# Side-chain changes in a minibinder against a DUF7734 protein

This site asks a binder to cover exposed aromatic, aliphatic and proline side chains while accommodating the hydroxyls, backbone groups and charges scattered among them. It spans strands and loops of a DUF7734 domain-containing protein from an unclassified Synechococcus, and the binder is a helical minibinder of 87 residues. All structures and binding effects here are computed, not measured.

Target sequence: MVSELLDRLEEISRSRPDRVLRLTGDLPGDSGMEPFELLIFRGFSSSVSHPTGFDPDQPALPESARLEAAELLQGPLNPAAEQRLAGPMEPQLLLDPARWG

Starting binder sequence: MSEEEKKKRRKKFEKLFKKLDKAIQKILKSPSLDEELIAKFLEKMNKIFEAINEEALDEEEKEEYFPLAQFFLFIFETVIRRKKEAQ

This is the structural model for those sequences.
Amino acid sequence: MVSELLDRLEEISRSRPDRVLRLTGDLPGDSGMEPFELLIFRGFSSSVSHPTGFDPDQPALPESARLEAAELLQGPLNPAAEQRLAGPMEPQLLLDPARWG
Amino acid sequence: MSEEEKKKRRKKFEKLFKKLDKAIQKILKSPSLDEELIAKFLEKMNKIFEAINEEALDEEEKEEYFPLAQFFLFIFETVIRRKKEAQ
């Protein structure tokens, strides 16, 4: 379940305040599948591609979303010097907190 | 400061950050760059920085809240840049 994966990754993100997680993939839109990019930092998920829900009864991504890749970045983010620490990889691999470094 | 006061303040900041993200999502949802929505985001961002400076935050709290504010500023700047590129 996409919502369960996101909840687990957000929880791990809270325990790793030195990491930003970038999730990418596709989700259905009005004109077909559209790319999405979601950043997770210290338990907050925010989108740079599509509006995310902030209603507690609404998931951040629909269950129809296809999560294709995950990347770990040095956190807090430095826009001038973004540093990728791991990935791209299958997002489910990051359910293991040891893979966050 | 008591742990009860720090927990109450944390809840306040979490609400502020959620409202900040909502402002970004409204910008994302708009079909164009809406200057009124951008101004509302900037107003909320200023309120967060003012709260960080005006509250008697200890070092741990500053290390938590300041980078979160910067994270949402990064999200906002990325959204604006990409919307400009799509025009």

Helices 1 and 3 of the binder face the target. Each candidate is made from, and compared with, the parent sequence, meaning the best design so far. Residues belong to the binder unless marked as the target's.

## Asp21 to Gly and Pro67 to Val

Our model suggests that changing Asp21 to Gly and Pro67 to Val greatly hinders recognition of the target. In helix 1, glycine gives up the hydrogen bond from Asp21 to target Ser46. In helix 3, Val67 still meets target Phe41 and Pro76 but no longer target Arg42. The missing bond and glycine's low helix propensity are plausible causes, though neither change is isolated.

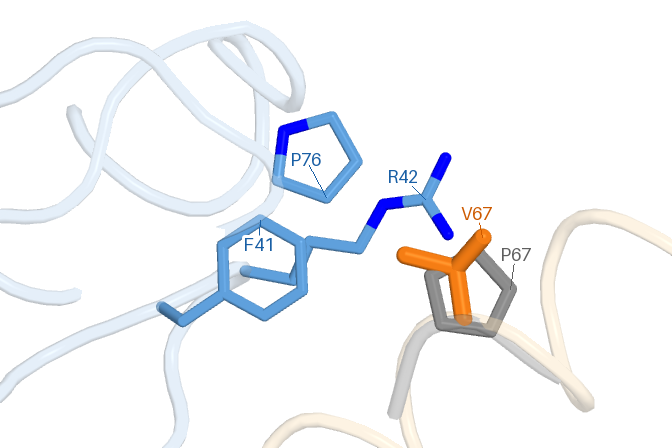
Pro67 to Val, with the old side chain gray, the new one orange, and target Phe41, Arg42 and Pro76 blue. These views use one predicted model apiece and draw its polar contacts as dashes; the description keeps to bonds found in a majority of the models.

## Leu68 to Met and Arg82 to Met

With Leu68 to Met and Arg82 to Met, both in helix 3, predicted binding is sharply diminished. Met68 retains leucine's contacts with target Phe41, Arg42 and Phe44. Met82 rests on target Val48 but cannot replace arginine's salt bridge to target Glu37, which may explain part of the loss.

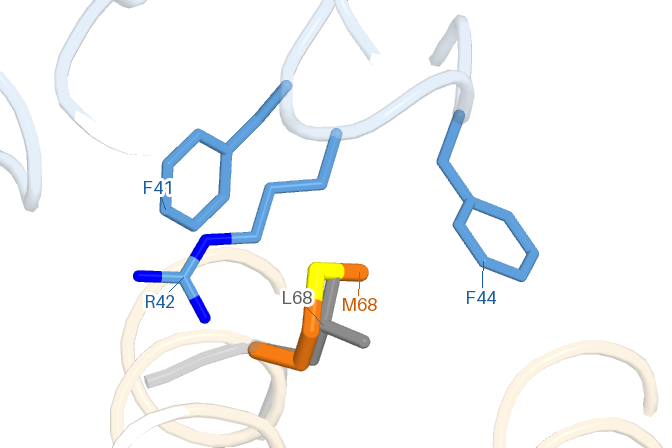
Leu68 to Met beside target Phe41, Arg42 and Phe44.

## Lys22 to Leu and Phe74 to Tyr

All told, the Lys22 to Leu and Phe74 to Tyr variant is predicted to bind about as well as the parent sequence, which is retained. Leu22 in helix 1 lies against target Phe54, as lysine does. Tyr74 in helix 3 stays on target Leu39, Leu77 and Pro79 and adds a hydrogen bond to target Glu82, with no evident net benefit.

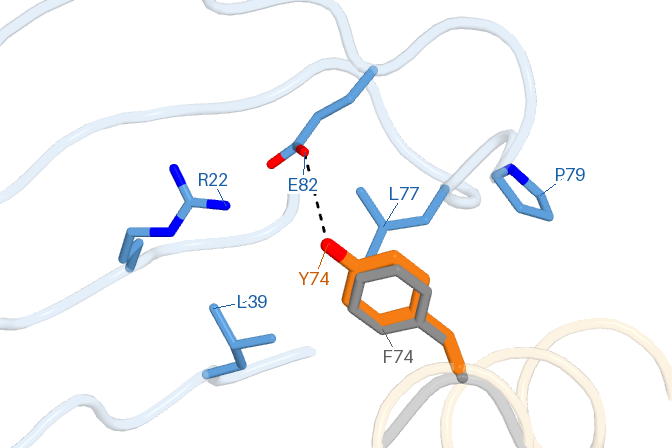
Phe74 to Tyr among target Arg22, Leu39, Leu77, Pro79 and Glu82.

## Glu64 to Pro and Arg82 to Gln

The model suggests that Glu64 to Pro with Arg82 to Gln severely impairs recognition. The backbone hydrogen bond from position 64 to target Arg42 survives, and Glu63 gains a salt bridge to that arginine. Gln82, however, loses the pairing with target Glu37 and only grazes target Val48. Proline may also strain helix 3.

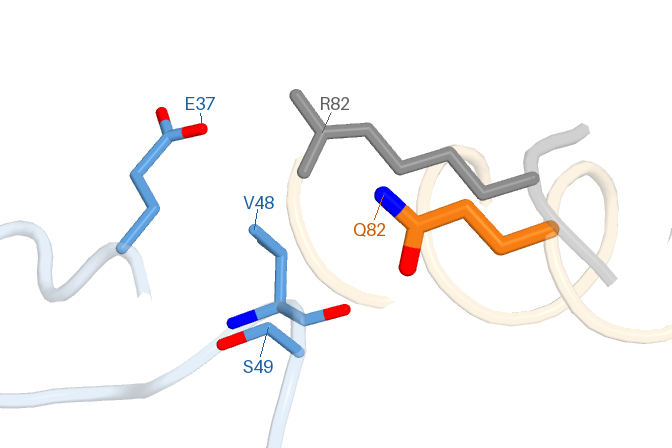
Arg82 to Gln near target Glu37, Val48 and Ser49.

## Gln25 to Leu and Pro67 to Trp

For the mutant with Gln25 to Leu and Pro67 to Trp, computed binding falls steeply. Gln25 in helix 1 fits against target Pro51, Thr52 and Phe54 and hydrogen bonds to that threonine's side chain and backbone. Leucine cannot form these bonds and hardly reaches the loop. Trp67 keeps target Phe41 and Pro76 but loses target Arg42, so both changes may contribute.

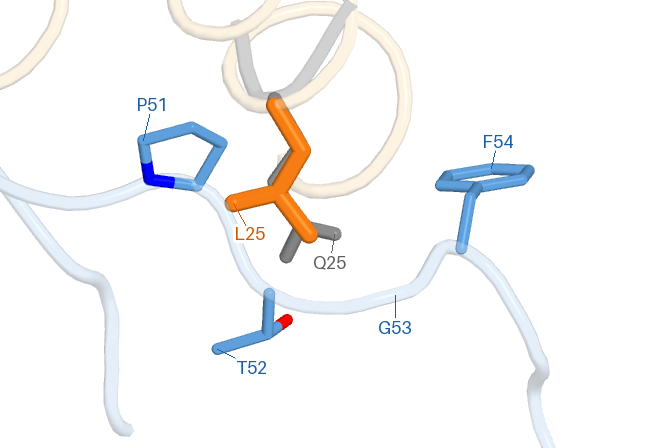
Gln25 to Leu beside target Pro51, Thr52, Gly53 and Phe54.

## Lys22 to Arg and Leu68 to Phe

Overall, the Lys22 to Arg and Leu68 to Phe variant is expected to bind far more weakly. Arg22 still meets target Phe54, and Phe68 still meets target Phe41, Arg42 and Phe44. Among other shifts, Phe17 loses contact with target Phe44, suggesting that the larger ring at 68 disturbs neighbouring packing.

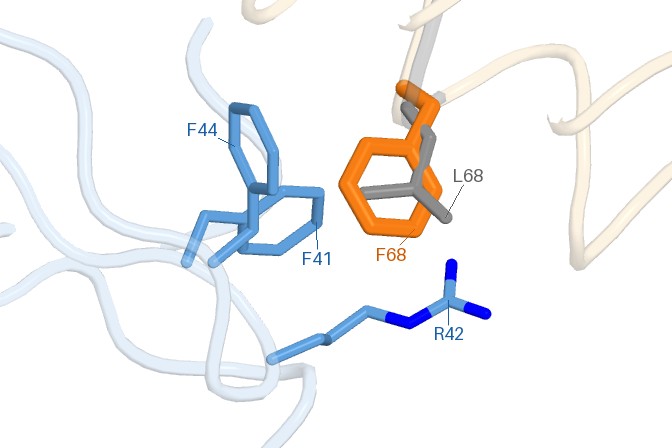
Leu68 to Phe with target Phe41, Arg42 and Phe44.

## Glu64 to Ala and Arg82 to Gln

Our model indicates that Glu64 to Ala with Arg82 to Gln hinders recognition. Ala64 preserves the backbone bond to target Arg42, while Gln82 exchanges the salt bridge for faint contact with target Glu37, Val48 and Ser49. The loss is smaller than when Pro64 accompanies the same glutamine, implying that proline carries a cost of its own.

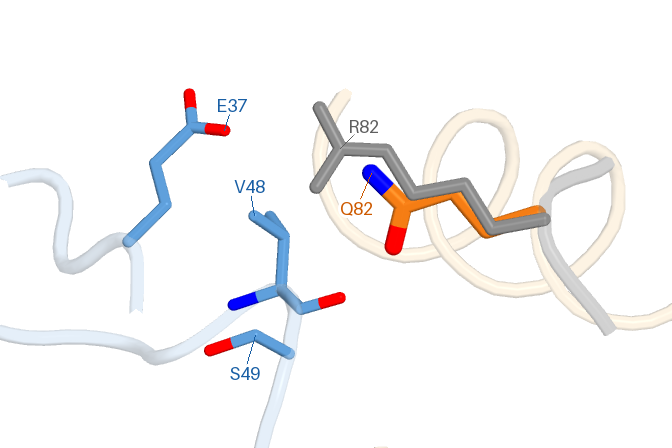
Arg82 to Gln alongside target Glu37, Val48 and Ser49.

## Leu28 to Ser and Phe71 to Tyr

With Leu28 to Ser and Phe71 to Tyr, predicted binding is roughly preserved, and the parent sequence stays. Leu28 in helix 1 spans target Ser47 through Pro51, whereas serine hydrogen bonds to the backbone of target Ser47. Tyr71 in helix 3 remains on target Phe41 but trades packing against target Leu39 and Ser46 for a bond to that leucine's backbone. New polar contacts may offset the lost packing and the lost bond from Asp21 to target Ser46.

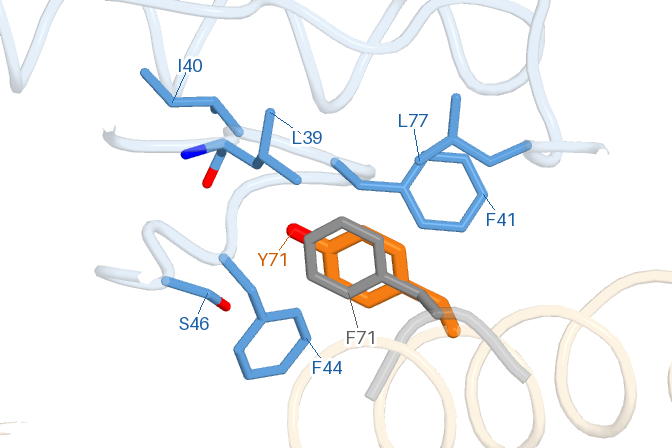
Phe71 to Tyr among target Leu39, Ile40, Phe41, Phe44, Ser46 and Leu77.

## Lys22 to Val and Ile75 to His

Taken together, Lys22 to Val and Ile75 to His are predicted to weaken binding greatly. In the parent sequence, Lys22 touches target Phe54, and Ile75 in helix 3 sits on target Leu39, Ser46 and Val48. The candidate cannot be placed reliably on the target, so its contacts are unknown. A polar imidazole may suit this largely nonpolar patch poorly.

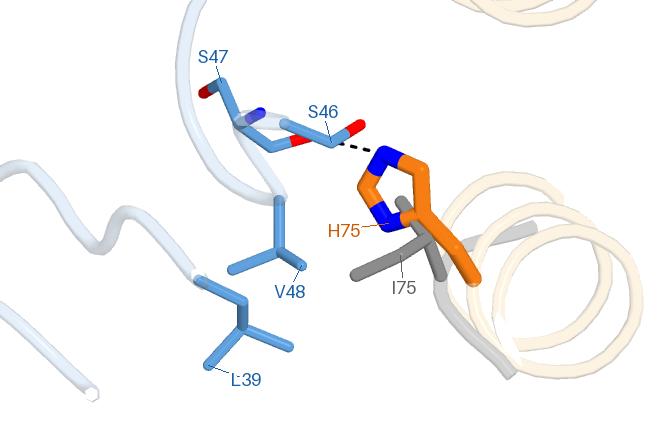
Ile75 to His with target Leu39, Ser46, Ser47 and Val48.

## Leu68 to Lys and Ile75 to Leu

The model suggests that Leu68 to Lys with Ile75 to Leu strongly hinders recognition. Again, no dependable bound arrangement emerges. Lysine would bring a charge beside target Phe41 and Phe44, and leucine would alter the branching over target Val48, but their effects cannot be separated.

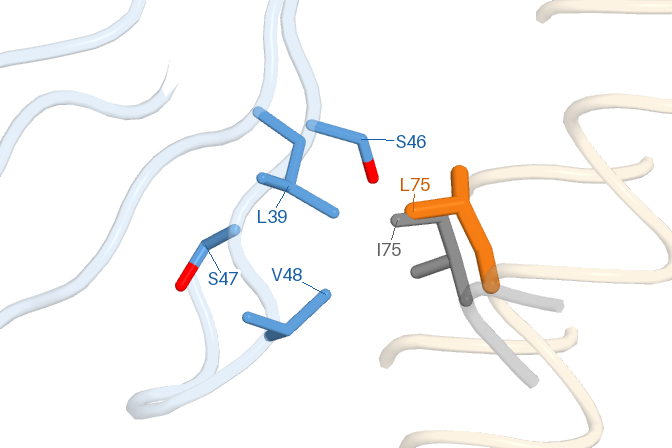
Ile75 to Leu with target Leu39, Ser46, Ser47 and Val48.

## Asp21 to Gln and Thr78 to His

In the mutant with Asp21 to Gln and Thr78 to His, modelled binding is diminished. Gln21 bonds to the backbone of target Ser45 instead of to target Ser46. His78 in helix 3 keeps threonine's contact with target Val48, while Leu28 loses its own. Either the redirected bond or crowding around that valine could be responsible.

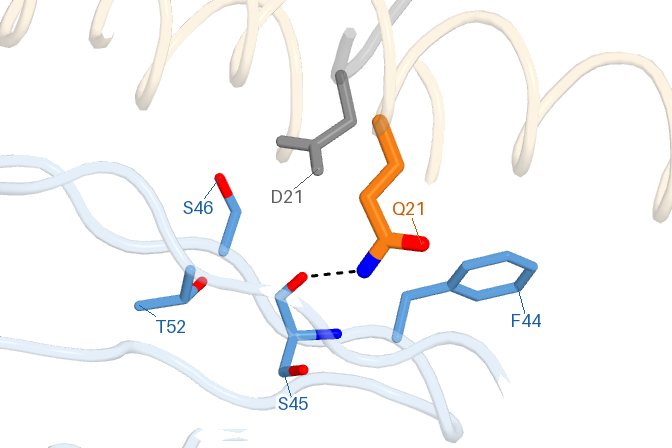
Asp21 to Gln near target Phe44, Ser45, Ser46 and Thr52.

## Lys22 to Pro and Leu28 to Val

All told, the Lys22 to Pro and Leu28 to Val variant is predicted to bind more weakly. Pro22 only brushes target Phe54 and Pro56, and may distort helix 1. The shorter Val28 reaches target His50 and Pro51 but no longer target Ser47 through Ser49, and unlike serine it offers no side-chain hydrogen bond in return.

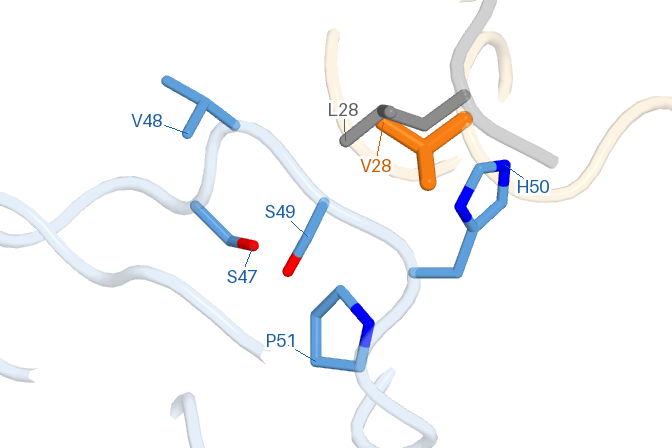
Leu28 to Val along target Ser47 through Pro51.

## Glu14 to Thr and Lys29 to Ala

Our model suggests that Glu14 to Thr with Lys29 to Ala enhances recognition, and this candidate becomes the parent sequence. Both positions lie in helix 1. Thr14, like glutamate, skims target Phe44, and Ala29 keeps lysine's contact with target Pro51. The contacts do not explain the gain.

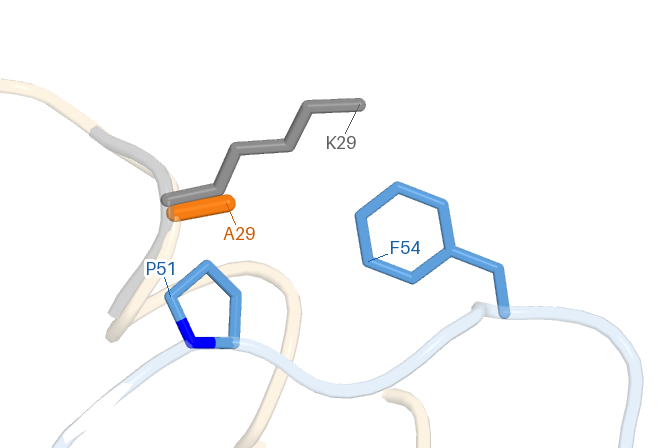
Lys29 to Ala beside target Pro51 and Phe54.

## Gln25 to Val and Leu28 to Tyr

With Gln25 to Val and Leu28 to Tyr, predicted binding drops far below that of the new parent sequence. Val25 touches only target Phe54, forfeiting glutamine's hydrogen bonds to target Ser46, Ser47 and Thr52. Tyr28 bonds to the backbone of target Ser49 and His50 but leaves target Ser47 and Val48. As with Leu25, removal of the amide is a likely contributor.

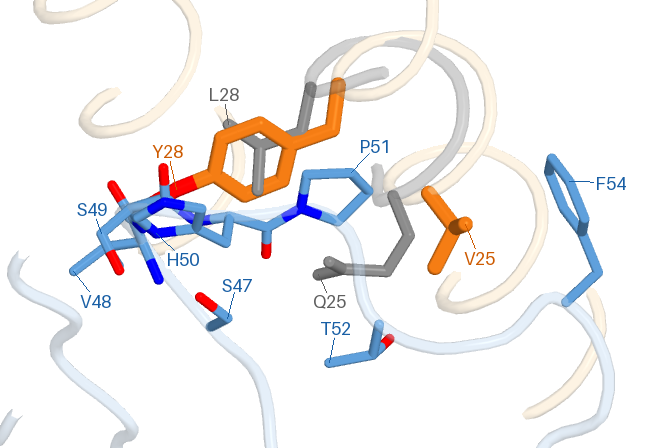
Leu28 to Tyr and Gln25 to Val with target Ser47 through Thr52 and Phe54.

## Lys18 to Gly and Phe72 to Tyr

Overall, the Lys18 to Gly and Phe72 to Tyr variant is expected to bind much more weakly. Gly18 loses marginal contacts with target Phe44 and Pro56 and may loosen helix 1. In helix 3, Phe72 rests on target Phe44, whereas tyrosine scarcely reaches it, and Phe17 also disengages. Poorer coverage of that ring could account for the decline.

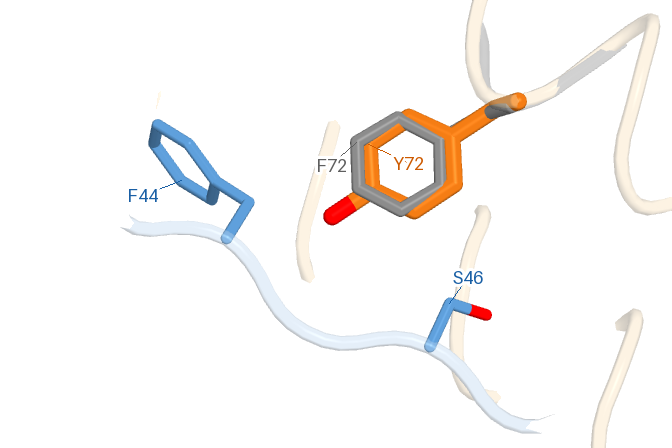
Phe72 to Tyr near target Phe44 and Ser46.

## Pro67 to Ala and Ile75 to Val

The model indicates that Pro67 to Ala with Ile75 to Val improves recognition, and both changes join the parent sequence. Ala67 keeps only target Phe41, and Val75 keeps target Ser46 and Val48 but not target Leu39. The backbone bonds from Glu63 and Glu64 to target Arg42 also disappear. These losses do not explain the gain, which might reflect a more regular helix 3 or an easier fit for valine.

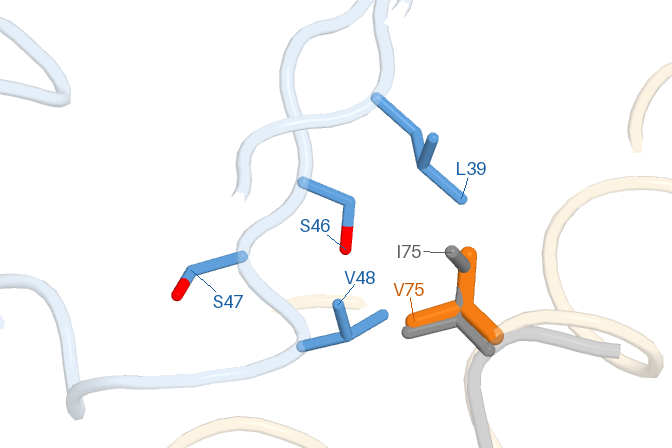
Ile75 to Val with target Leu39, Ser46, Ser47 and Val48.

## Asn53 to Lys and Phe74 to Tyr

For the mutant with Asn53 to Lys and Phe74 to Tyr, computed binding is essentially preserved, and neither change is kept. Position 53 in helix 2 has no lasting target contact in either form. Tyr74 again retains its packing and bonds to target Glu82, perhaps merely replacing bonds to water.

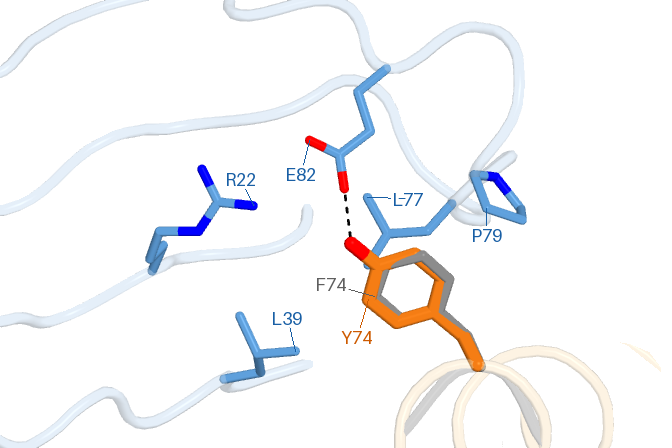
Phe74 to Tyr beside target Arg22, Leu39, Leu77, Pro79 and Glu82.

## Lys22 to Leu and Phe74 to Ile

On balance, the Lys22 to Leu and Phe74 to Ile variant is predicted to bind much as the parent sequence does, and is not adopted. Leu22 stays on target Phe54. Ile74 loses target Leu39 but holds target Leu77 and Pro79, suggesting that an aromatic ring is dispensable here.

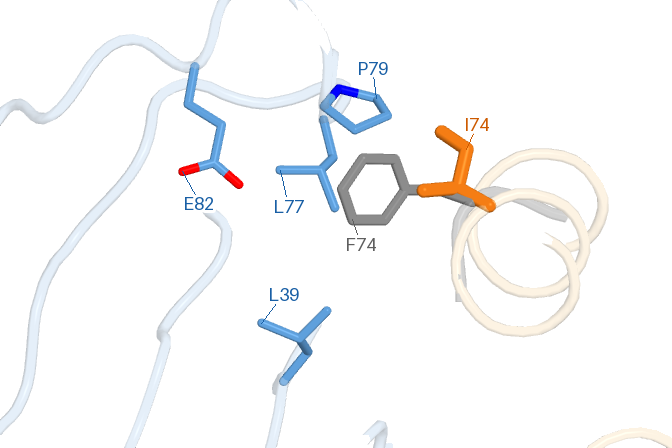
Phe74 to Ile among target Leu39, Leu77, Pro79 and Glu82.

## Glu64 to Asp and Ala67 to Ile

Our model suggests that Glu64 to Asp with Ala67 to Ile has little effect on recognition, so the parent sequence stands. Asp64 forms a salt bridge with target Arg42 where glutamate only leans against it. Ile67 extends beyond target Phe41 to target Arg42 and Pro76. The added contacts bring no apparent advantage.

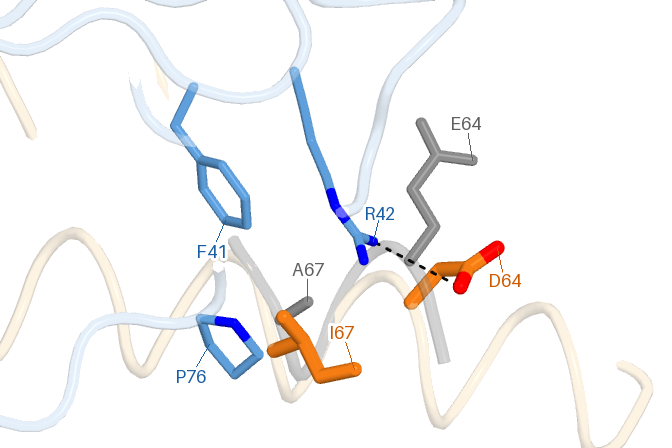
Ala67 to Ile and Glu64 to Asp with target Phe41, Arg42 and Pro76.

## The resulting design and the target's preferences

The best design carries Glu14 to Thr, Lys29 to Ala, Pro67 to Ala and Ile75 to Val, and is predicted to bind better than the starting binder.

Final binder sequence: MSEEEKKKRRKKFTKLFKKLDKAIQKILASPSLDEELIAKFLEKMNKIFEAINEEALDEEEKEEYFALAQFFLFVFETVIRRKKEAQ

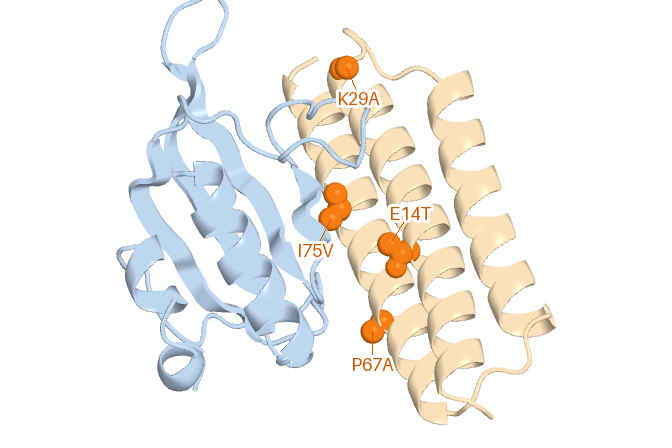
The final complex, with the target pale blue, the binder pale orange, and side chains that differ from the start as orange spheres.

The predictions favor a nonpolar face on helix 3, supported by Phe17 from helix 1. Phe17, Leu68, Phe71 and Phe72 together cover target Phe41 and Phe44, while the compact Val75, Thr78 and Val79 gather around target Val48. Leu28 lies along the adjoining target loop. The favored polar groups are the Gln25 amide at target Ser47 and Thr52, the Arg82 charge opposite target Glu37, and Asp21 near target Ser46, although one candidate loses that last bond without net cost.

Other positions appear more permissive. Position 74 accepts Phe, Tyr or Ile, position 22 accepts Lys or Leu, and position 67 accepts Ala or, alongside Asp64, Ile. Ser28 and Tyr71 are tolerated together, and Thr14 with Ala29 is preferred to the original charged pair.

Because every change is tested with a partner, these assignments remain inferences. The predictions argue against replacing Leu68, removing the amide at 25 or the charge at 82, adding polar groups at 72 or 75, and introducing glycine or proline into the contacting helices. They favor well-fitted nonpolar side chains with a few matched polar partners over simply adding contacts.